A phenylalanine sits in a loop at the edge of this site, a large aromatic side chain that a binder can cover, and the backbone just after it offers hydrogen bonds. The target is the human-type signalling protein dishevelled homolog DVL-1, here a single domain.

Target sequence: GPLGSDHSLNIVTVTLNMERHHFLGISIVGQSNDRGDGGIYIGSIMKGGAVAADGRIEPGDMLLQVNDVNFENMSNDDAVRVLREIVSQTGPISLTVAKATD

That phenylalanine is F23. Beside it run the loop residues H22, L24 and G25, then a strand through I26 and S27. A second strand brings S44, I45 and M46, and a helix lines the other side with V80, L83, R84, V87 and S88. The site is therefore mostly nonpolar, with polar and charged points around it.

The binder is a small helical protein of 77 residues.

Starting binder sequence: SEEERREYYDEAMIEISALLNQGDKAEARRLAKEVLERAREEDRELYENIKQIFRNMFASFGLEEEFEEIVRLVAQR

Structure prediction before any mutation:
């Protein structure tokens, strides 16, 4: 896990051209419903979608930002609502994730 | 249009996952069936991809058999 002080923050930003793919192709899983852990994570990645074709994002990566919207400290319900809104828009979609490494 | 198709399937994928996470099994199954029926009519490759994703989603919530029932029903149409 994180060791504090700038230990290898592995943050990746991917900008996806949505003209070549039918869909973004992700789902998200949220915070623990039991004890309120923060964090929105990539749950499923659909083969044939834009995220899968790019290949850099993997299930378990923490979703930090999509386009201009920061997902840190956001409830699961809010994250779902915002992500649905963003995927309904036209244009490229930019995803920033923290890679799930130790 | 391609834009409308993209929006539909992305929104469906996000919504079904959220419904399963909330425990609304009945609505998740209803929507998954609807989406699979549409995909089967529109694009065979898309149908197979979405079917595998939904299978994995449902299985992660212990609902794999419920999902296979949906697949059987869709295949009958």
């Amino acid at each position: 896990g994180p060791l504090g002080s700038d230990h290898s923050l592995n943050i990746v930003t991917v900008t996806l051209n949505m003209e070549r793919h039918h869909f973004l192709g992700i789902s998200i899983v949220g915070q623990s419903n039991d004890r309120g852990d923060g964090g929105i994570y990539i749950g499923s990645i659909m083969k044939g979608g834009a995220v899968a074709a790019d290949g850099r994002i993997e299930p378990g990566d923490m979703l930090l930002q999509v386009n201009d919207v920061n997902f840190e400290n956001m409830s699961n319900d809010d994250a779902v609502r915002v992500l649905r809104e963003i995927v309904s828009q036209t244009g490229p979609i930019s995803l920033t994730v923290a890679k799930a490494t130790d | 249009s391609e834009e409308e198709r993209r929006e539909y399937y992305d929104e469906a994928m996000i919504e079904i996952s959220a419904l399963l996470n909330q425990g609304d099994k009945a609505e998740a199954r209803r929507l998954a069936k609807e989406v699979l029926e549409r995909a089967r009519e529109e694009d065979r490759e898309l149908y197979e991809n979405i079917k595998q994703i939904f299978r994995n989603m449902f299985a992660s919530f212990g609902l794999e058999e419920e999902f296979e029932e949906i697949v059987r029903l869709v295949a009958q149409r």

Its helix 1 did most of the work: D10 reached the F23 loop, M13 covered G25, I26 and M46, and I14 sat against the target's helix. Helix 3 added L46, N49, I50 and I53. Each mutation below was made on the working design, the best one so far, and was carried forward only if it improved on it. The structures and the binding effects in this document were all computed from predicted structures, not measured.

### Design 1: A18Q

A18Q, in helix 1, made the binder less likely to bind, by the model, than the starting design. A18 had been a small nonpolar contact against the target's V80. With Q18, the model no longer settled on a reliable placement, so there were no new contacts to interpret. A longer, polar side chain may have suited the space beside V80 poorly. The starting design remained the working design.

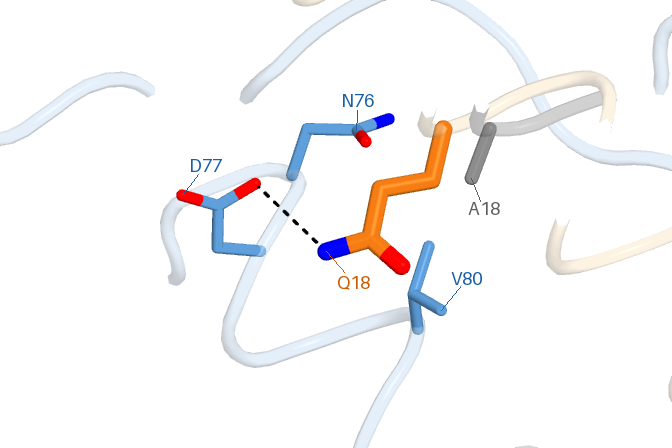
A18Q near target residues N76, D77 and V80, with the old side chain in gray, the new one in orange and the target's residues in blue. In every panel, a dashed line is a polar contact in that particular model; only those that persist from model to model count as bonds in the text.

### Design 2: M13R

M13R was also less likely to bind, by the model. M13, near the middle of helix 1, had rested against the target's G25, I26 and M46. R13 left the model without a trustworthy placement. The likely reason is charge: arginine is about as long as methionine, but it brings a positive charge to a largely nonpolar patch. M13 was kept.

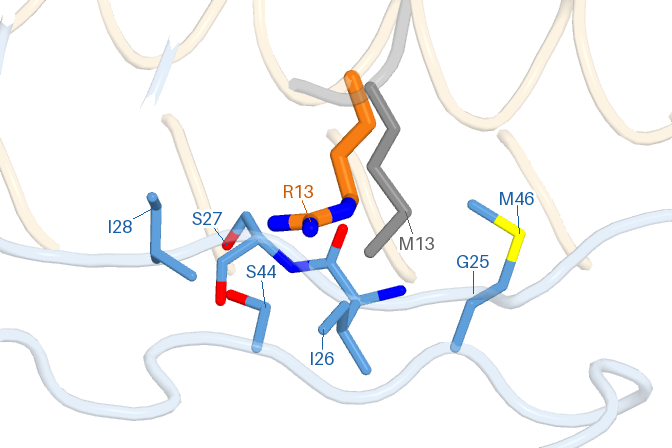
M13R laid onto the earlier design's pose, beside target residues G25, I26, S27, I28, S44 and M46.

### Design 3: E7V

By the model, E7V was more likely to bind than the starting design. This helix 1 residue touched the target's S88 before the mutation and still did afterwards, so the list of contacts doesn't account for the gain. One possible reason is that removing a negative charge and adding a nonpolar side chain suited this edge of the site. E7V became part of the working design.

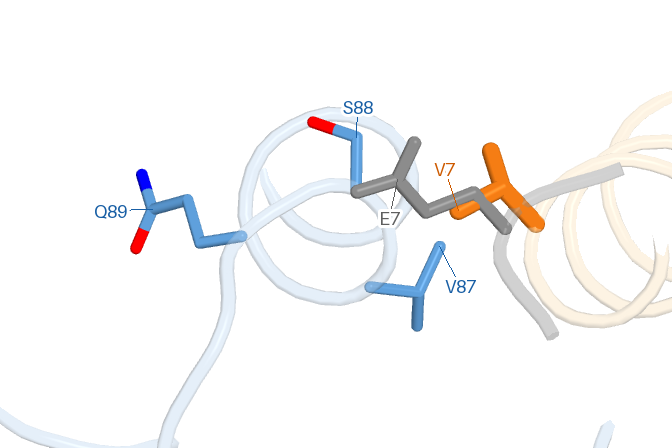
E7V beside target residues V87, S88 and Q89.

### Design 4: R6A

R6A left the binder about as likely to bind, by the model, as the working design. R6 had lain along the target's H22 and F23, and its side chain had hydrogen-bonded to the backbone of V87. A6 kept the contacts with H22 and F23 but lost that hydrogen bond, and the binder's L46 lost its contact with F23. These losses brought no clear predicted penalty, which suggests that the arginine's hydrogen bond contributed little overall. R6 stayed.

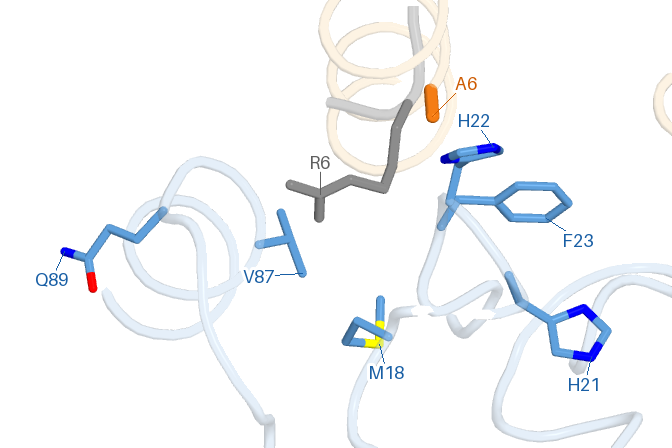
R6A beside target residues M18, H21, H22, F23, V87 and Q89.

### Design 5: M13W

Replacing M13 again, this time as M13W, made binding far less likely, by the model. In the working design M13 touched the target's G25, I26, S44 and M46. W13 gave no dependable placement. Tryptophan is nonpolar enough for this patch, so its bulk and rigidity are the more likely problem. The working design was unchanged.

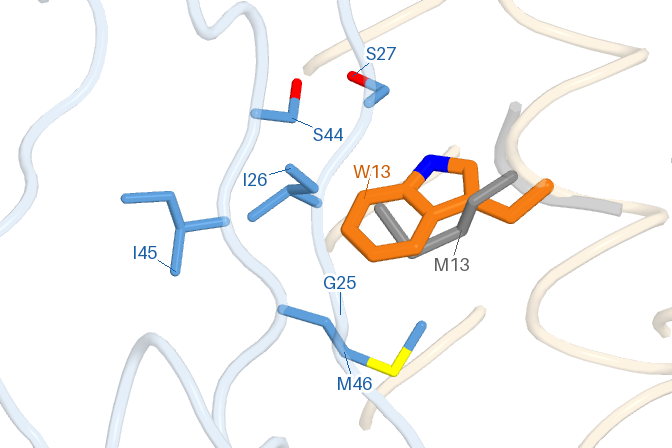
M13W beside target residues G25, I26, S27, S44, I45 and M46.

### Design 6: D10I

D10I was far less likely to bind, by the model, than the working design. D10 had done two jobs from helix 1: it packed against the target's F23, L24 and V87, and its side chain hydrogen-bonded to the backbone of L24 and G25. With I10, the model found no placement it could support. Isoleucine can't make side-chain hydrogen bonds, and losing them is the probable cause. D10 was retained.

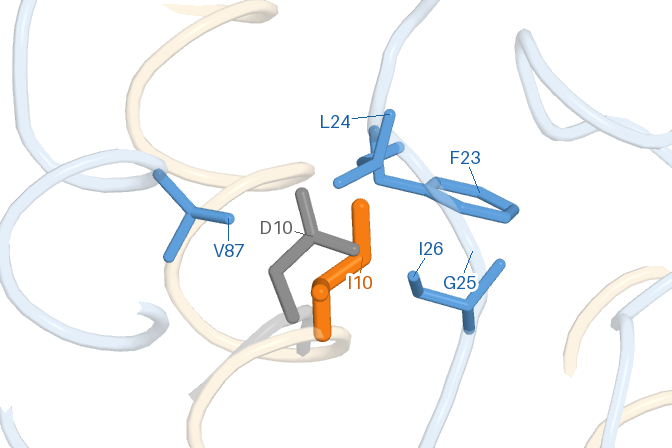
D10I laid onto the earlier design's pose, beside target residues F23, L24, G25, I26 and V87.

### Design 7: V7N

V7N, a second mutation at position 7, came out less likely to bind, by the model. Both V7 and N7 touched the target's S88, so the contacts again don't separate them. Asparagine is uncharged, so removing E7's charge can't be the whole explanation for the earlier gain; valine's nonpolar character probably mattered too. V7 stayed in the working design.

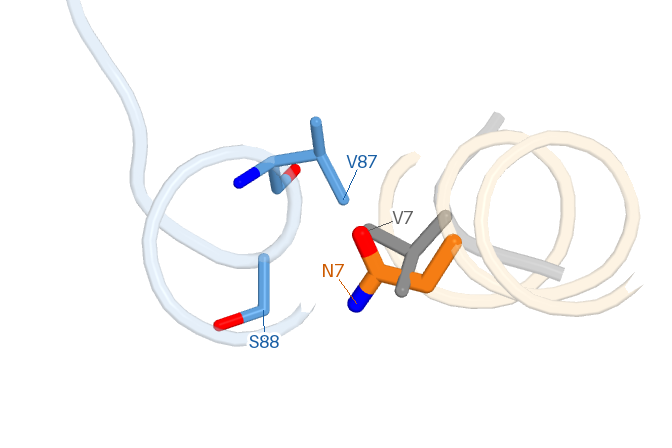
V7N beside target residues V87 and S88.

### Design 8: E11W

With E11W, the binder was less likely to bind, by the model. E11, on helix 1, had formed a salt bridge with the target's R84. W11 still lay against R84, but a neutral side chain can't replace that pairing of opposite charges. Its loss is a reasonable explanation for the decline. The working design kept E11.

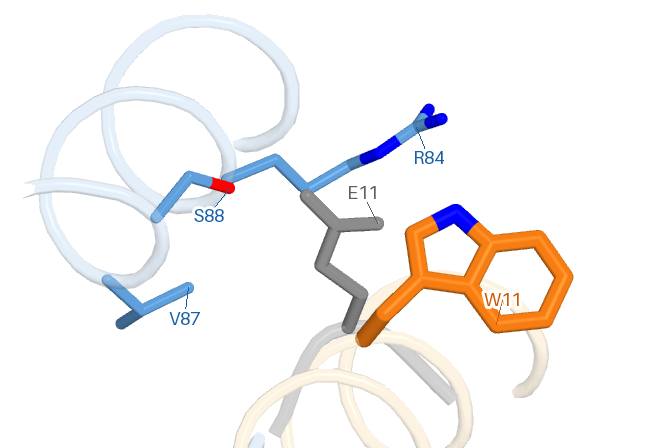
E11W beside target residues R84, V87 and S88.

### Design 9: M13V

M13V was less likely to bind, by the model, than the working design with M13. The methionine's contacts with the target's G25, I26, S44 and M46 gave way to a single one, with S27. Elsewhere, the binder's E11 packed against R84 and its I53 gained I45, but the prediction still fell. Valine is nonpolar but shorter, so it probably covered too little of the patch. M13 was kept once more.

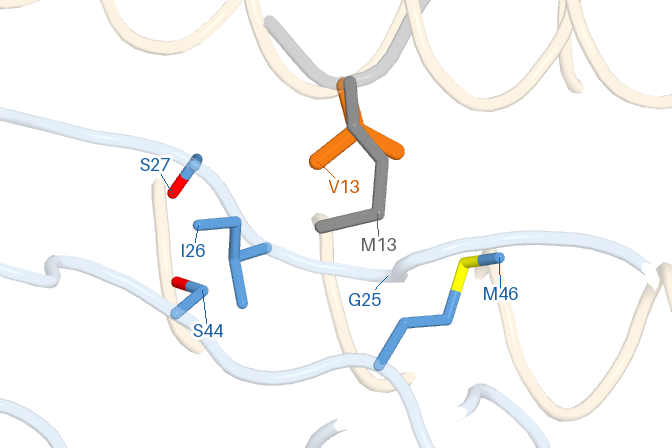
M13V beside target residues G25, I26, S27, S44 and M46.

### Design 10: I14L

I14L made the binder less likely to bind, by the model. I14 had touched four residues on the target's helix: V80, L83, R84 and V87. L14 kept only L83 and R84. The two side chains are equally nonpolar for practical purposes and the same size, so the difference probably lies in where they branch. I14 remained in place.

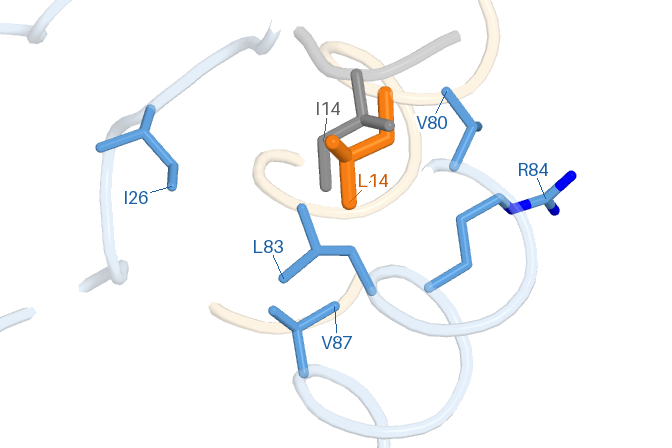
I14L beside target residues I26, V80, L83, R84 and V87.

### Design 11: R6G

By the model, R6G was far more likely to bind than the working design, which still carried R6. The arginine's hydrogen bond to the V87 backbone disappeared, and G6 made only slight contact with the target's H22 and F23. Elsewhere, the binder's E11 packed against R84 and L46 reached M46. Those gains look modest beside so large a change, and the contacts don't fully explain it. R6G joined E7V in the working design.

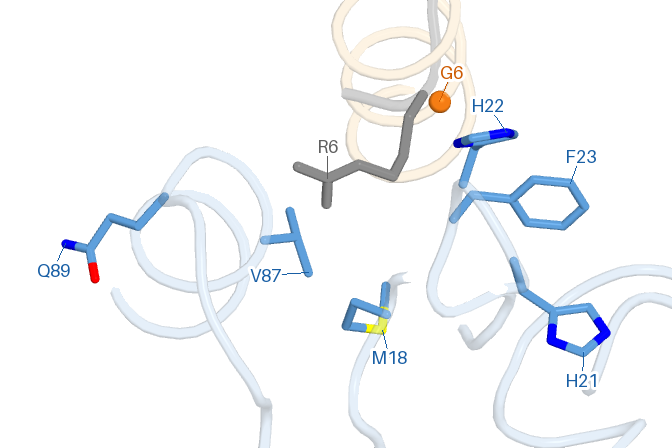
R6G beside target residues M18, H21, H22, F23, V87 and Q89.

### Design 12: S60R

S60R proved about as likely to bind, by the model, as the working design. S60, in helix 3, had no lasting contact with the target. R60 only grazed V29, G43 and S44, while the binder's E11 lost its packing against R84. A long charged side chain with such light contact probably had little to offer here. S60 stayed.

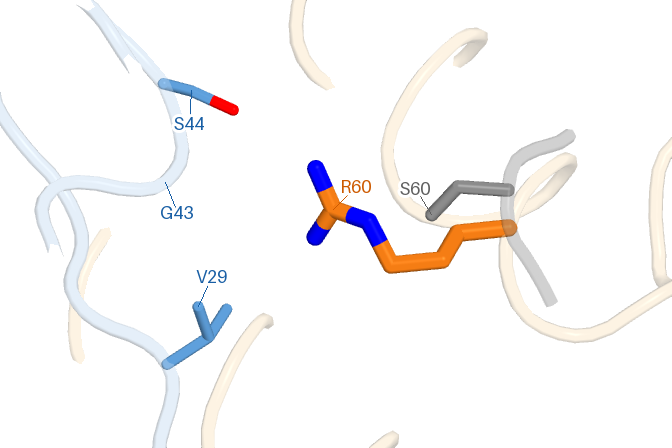
S60R beside target residues V29, G43 and S44.

### Design 13: A18Q

A18Q was tried again, now alongside E7V and R6G, and was far less likely to bind, by the model. This time Q18 had a clear placement: it kept the contact with the target's V80 and added a hydrogen bond to D77. Meanwhile the binder's E11 lost its packing against R84, and L46 lost M46. Those losses may have outweighed the new hydrogen bond, though they are small for so large a drop. A18 was kept.

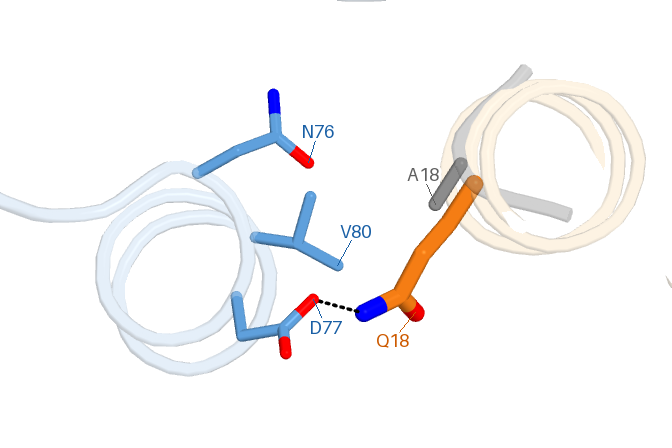
A18Q, in the design with E7V and R6G, beside target residues N76, D77 and V80.

### Design 14: I53F

I53F was more likely to bind, by the model, than the working design. I53, on helix 3, had touched the target's S44 and M46; F53 reached I26, S27, S44, I45 and M46. In exchange, the binder's M13 gave up I26 and S44, and L46 gave up M46. The larger aromatic side chain probably gained more nonpolar contact than its neighbours lost. I53F was carried forward with E7V and R6G.

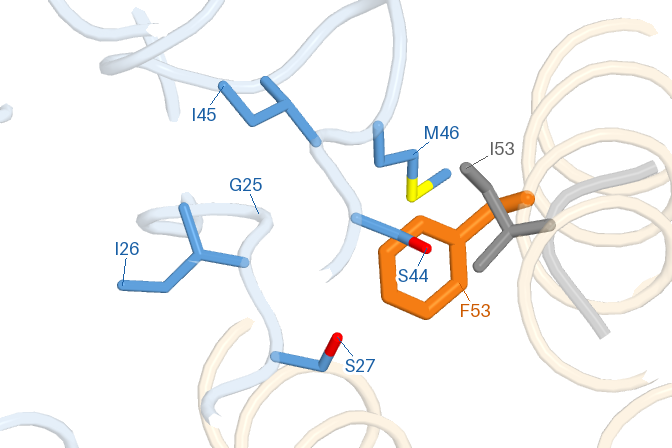
I53F beside target residues G25, I26, S27, S44, I45 and M46.

### Design 15: D10S

D10S made binding far less likely, by the model. D10 had packed against the target's F23, L24 and V87 and hydrogen-bonded to the backbone of L24 and G25. S10 kept only V87. Serine is polar, but it is shorter and uncharged, so it probably couldn't hold the loop as aspartate did. D10 stayed in the working design.

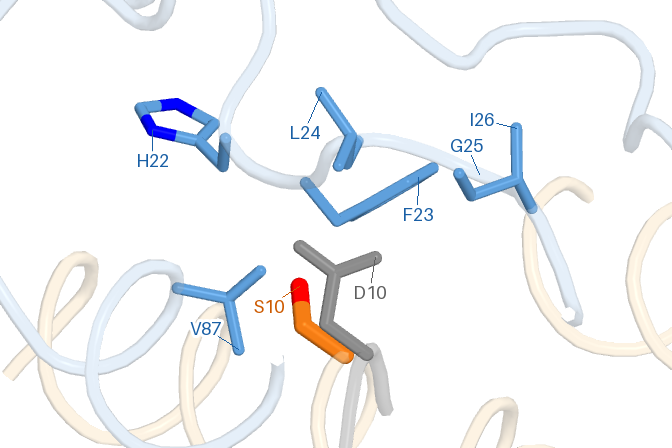
D10S beside target residues H22, F23, L24, G25, I26 and V87.

### Design 16: A18Q

On the design now carrying F53, A18Q was about as likely to bind, by the model, as the working design. Q18 again touched the target's V80 and hydrogen-bonded to D77, just as it had in the previous background, where the prediction was far worse. The contacts at position 18 therefore can't explain the difference; the rest of the binder must have mattered. A18 was retained.

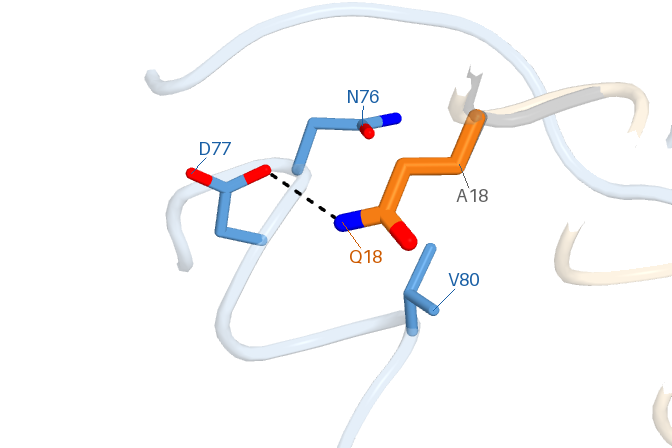
A18Q, in the design with I53F, beside target residues N76, D77 and V80.

### The final design and what the target wants

The best design overall carried R6G, E7V and I53F. By the model, it was far more likely to bind than the starting design, and its interface was predicted with confidence.

Final binder sequence: SEEERGVYYDEAMIEISALLNQGDKAEARRLAKEVLERAREEDRELYENIKQFFRNMFASFGLEEEFEEIVRLVAQR

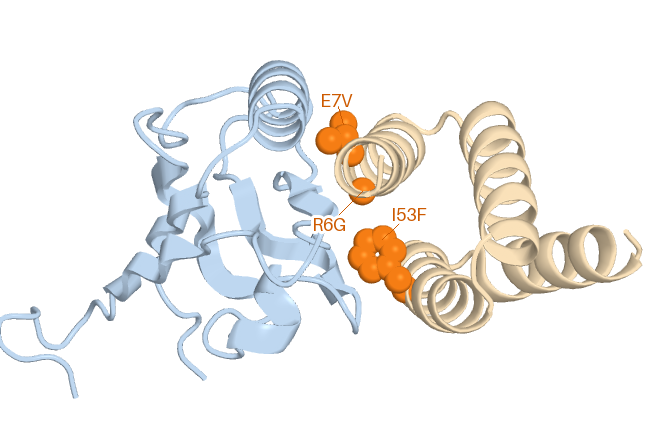
The whole final complex, with the target in pale blue, the binder in pale orange and the side chains that differ from the start shown as orange spheres.

The predictions favor a binder that holds the F23 loop with an aspartate. D10 packed beside F23 and hydrogen-bonded to the backbone of L24 and G25, and neither a nonpolar isoleucine nor a small polar serine could stand in for it.

Next to that loop, the patch around G25 and M46 favored a long, flexible, nonpolar side chain. M13 did better than a charged arginine, a bulky tryptophan or a short valine. From helix 3, a large aromatic at position 53 spread across I26, S27, S44, I45 and M46, so size was welcome there even though it was not at position 13.

Against the target's helix, isoleucine at position 14 covered V80, L83, R84 and V87 better than leucine did. A negative charge at position 11 suited R84, and tryptophan was a poor substitute. Near S88, valine at position 7 was favored over both glutamate and asparagine.

Two lessons need more caution. At position 6, glycine was strongly favored while alanine was no better than arginine, and the contacts don't show why. At position 18, alanine was the safer choice: glutamine ranged from neutral to far worse depending on the rest of the binder, even when it gained a hydrogen bond to D77. A new polar contact is not enough by itself, and it should be judged together with what the rest of the interface gives up.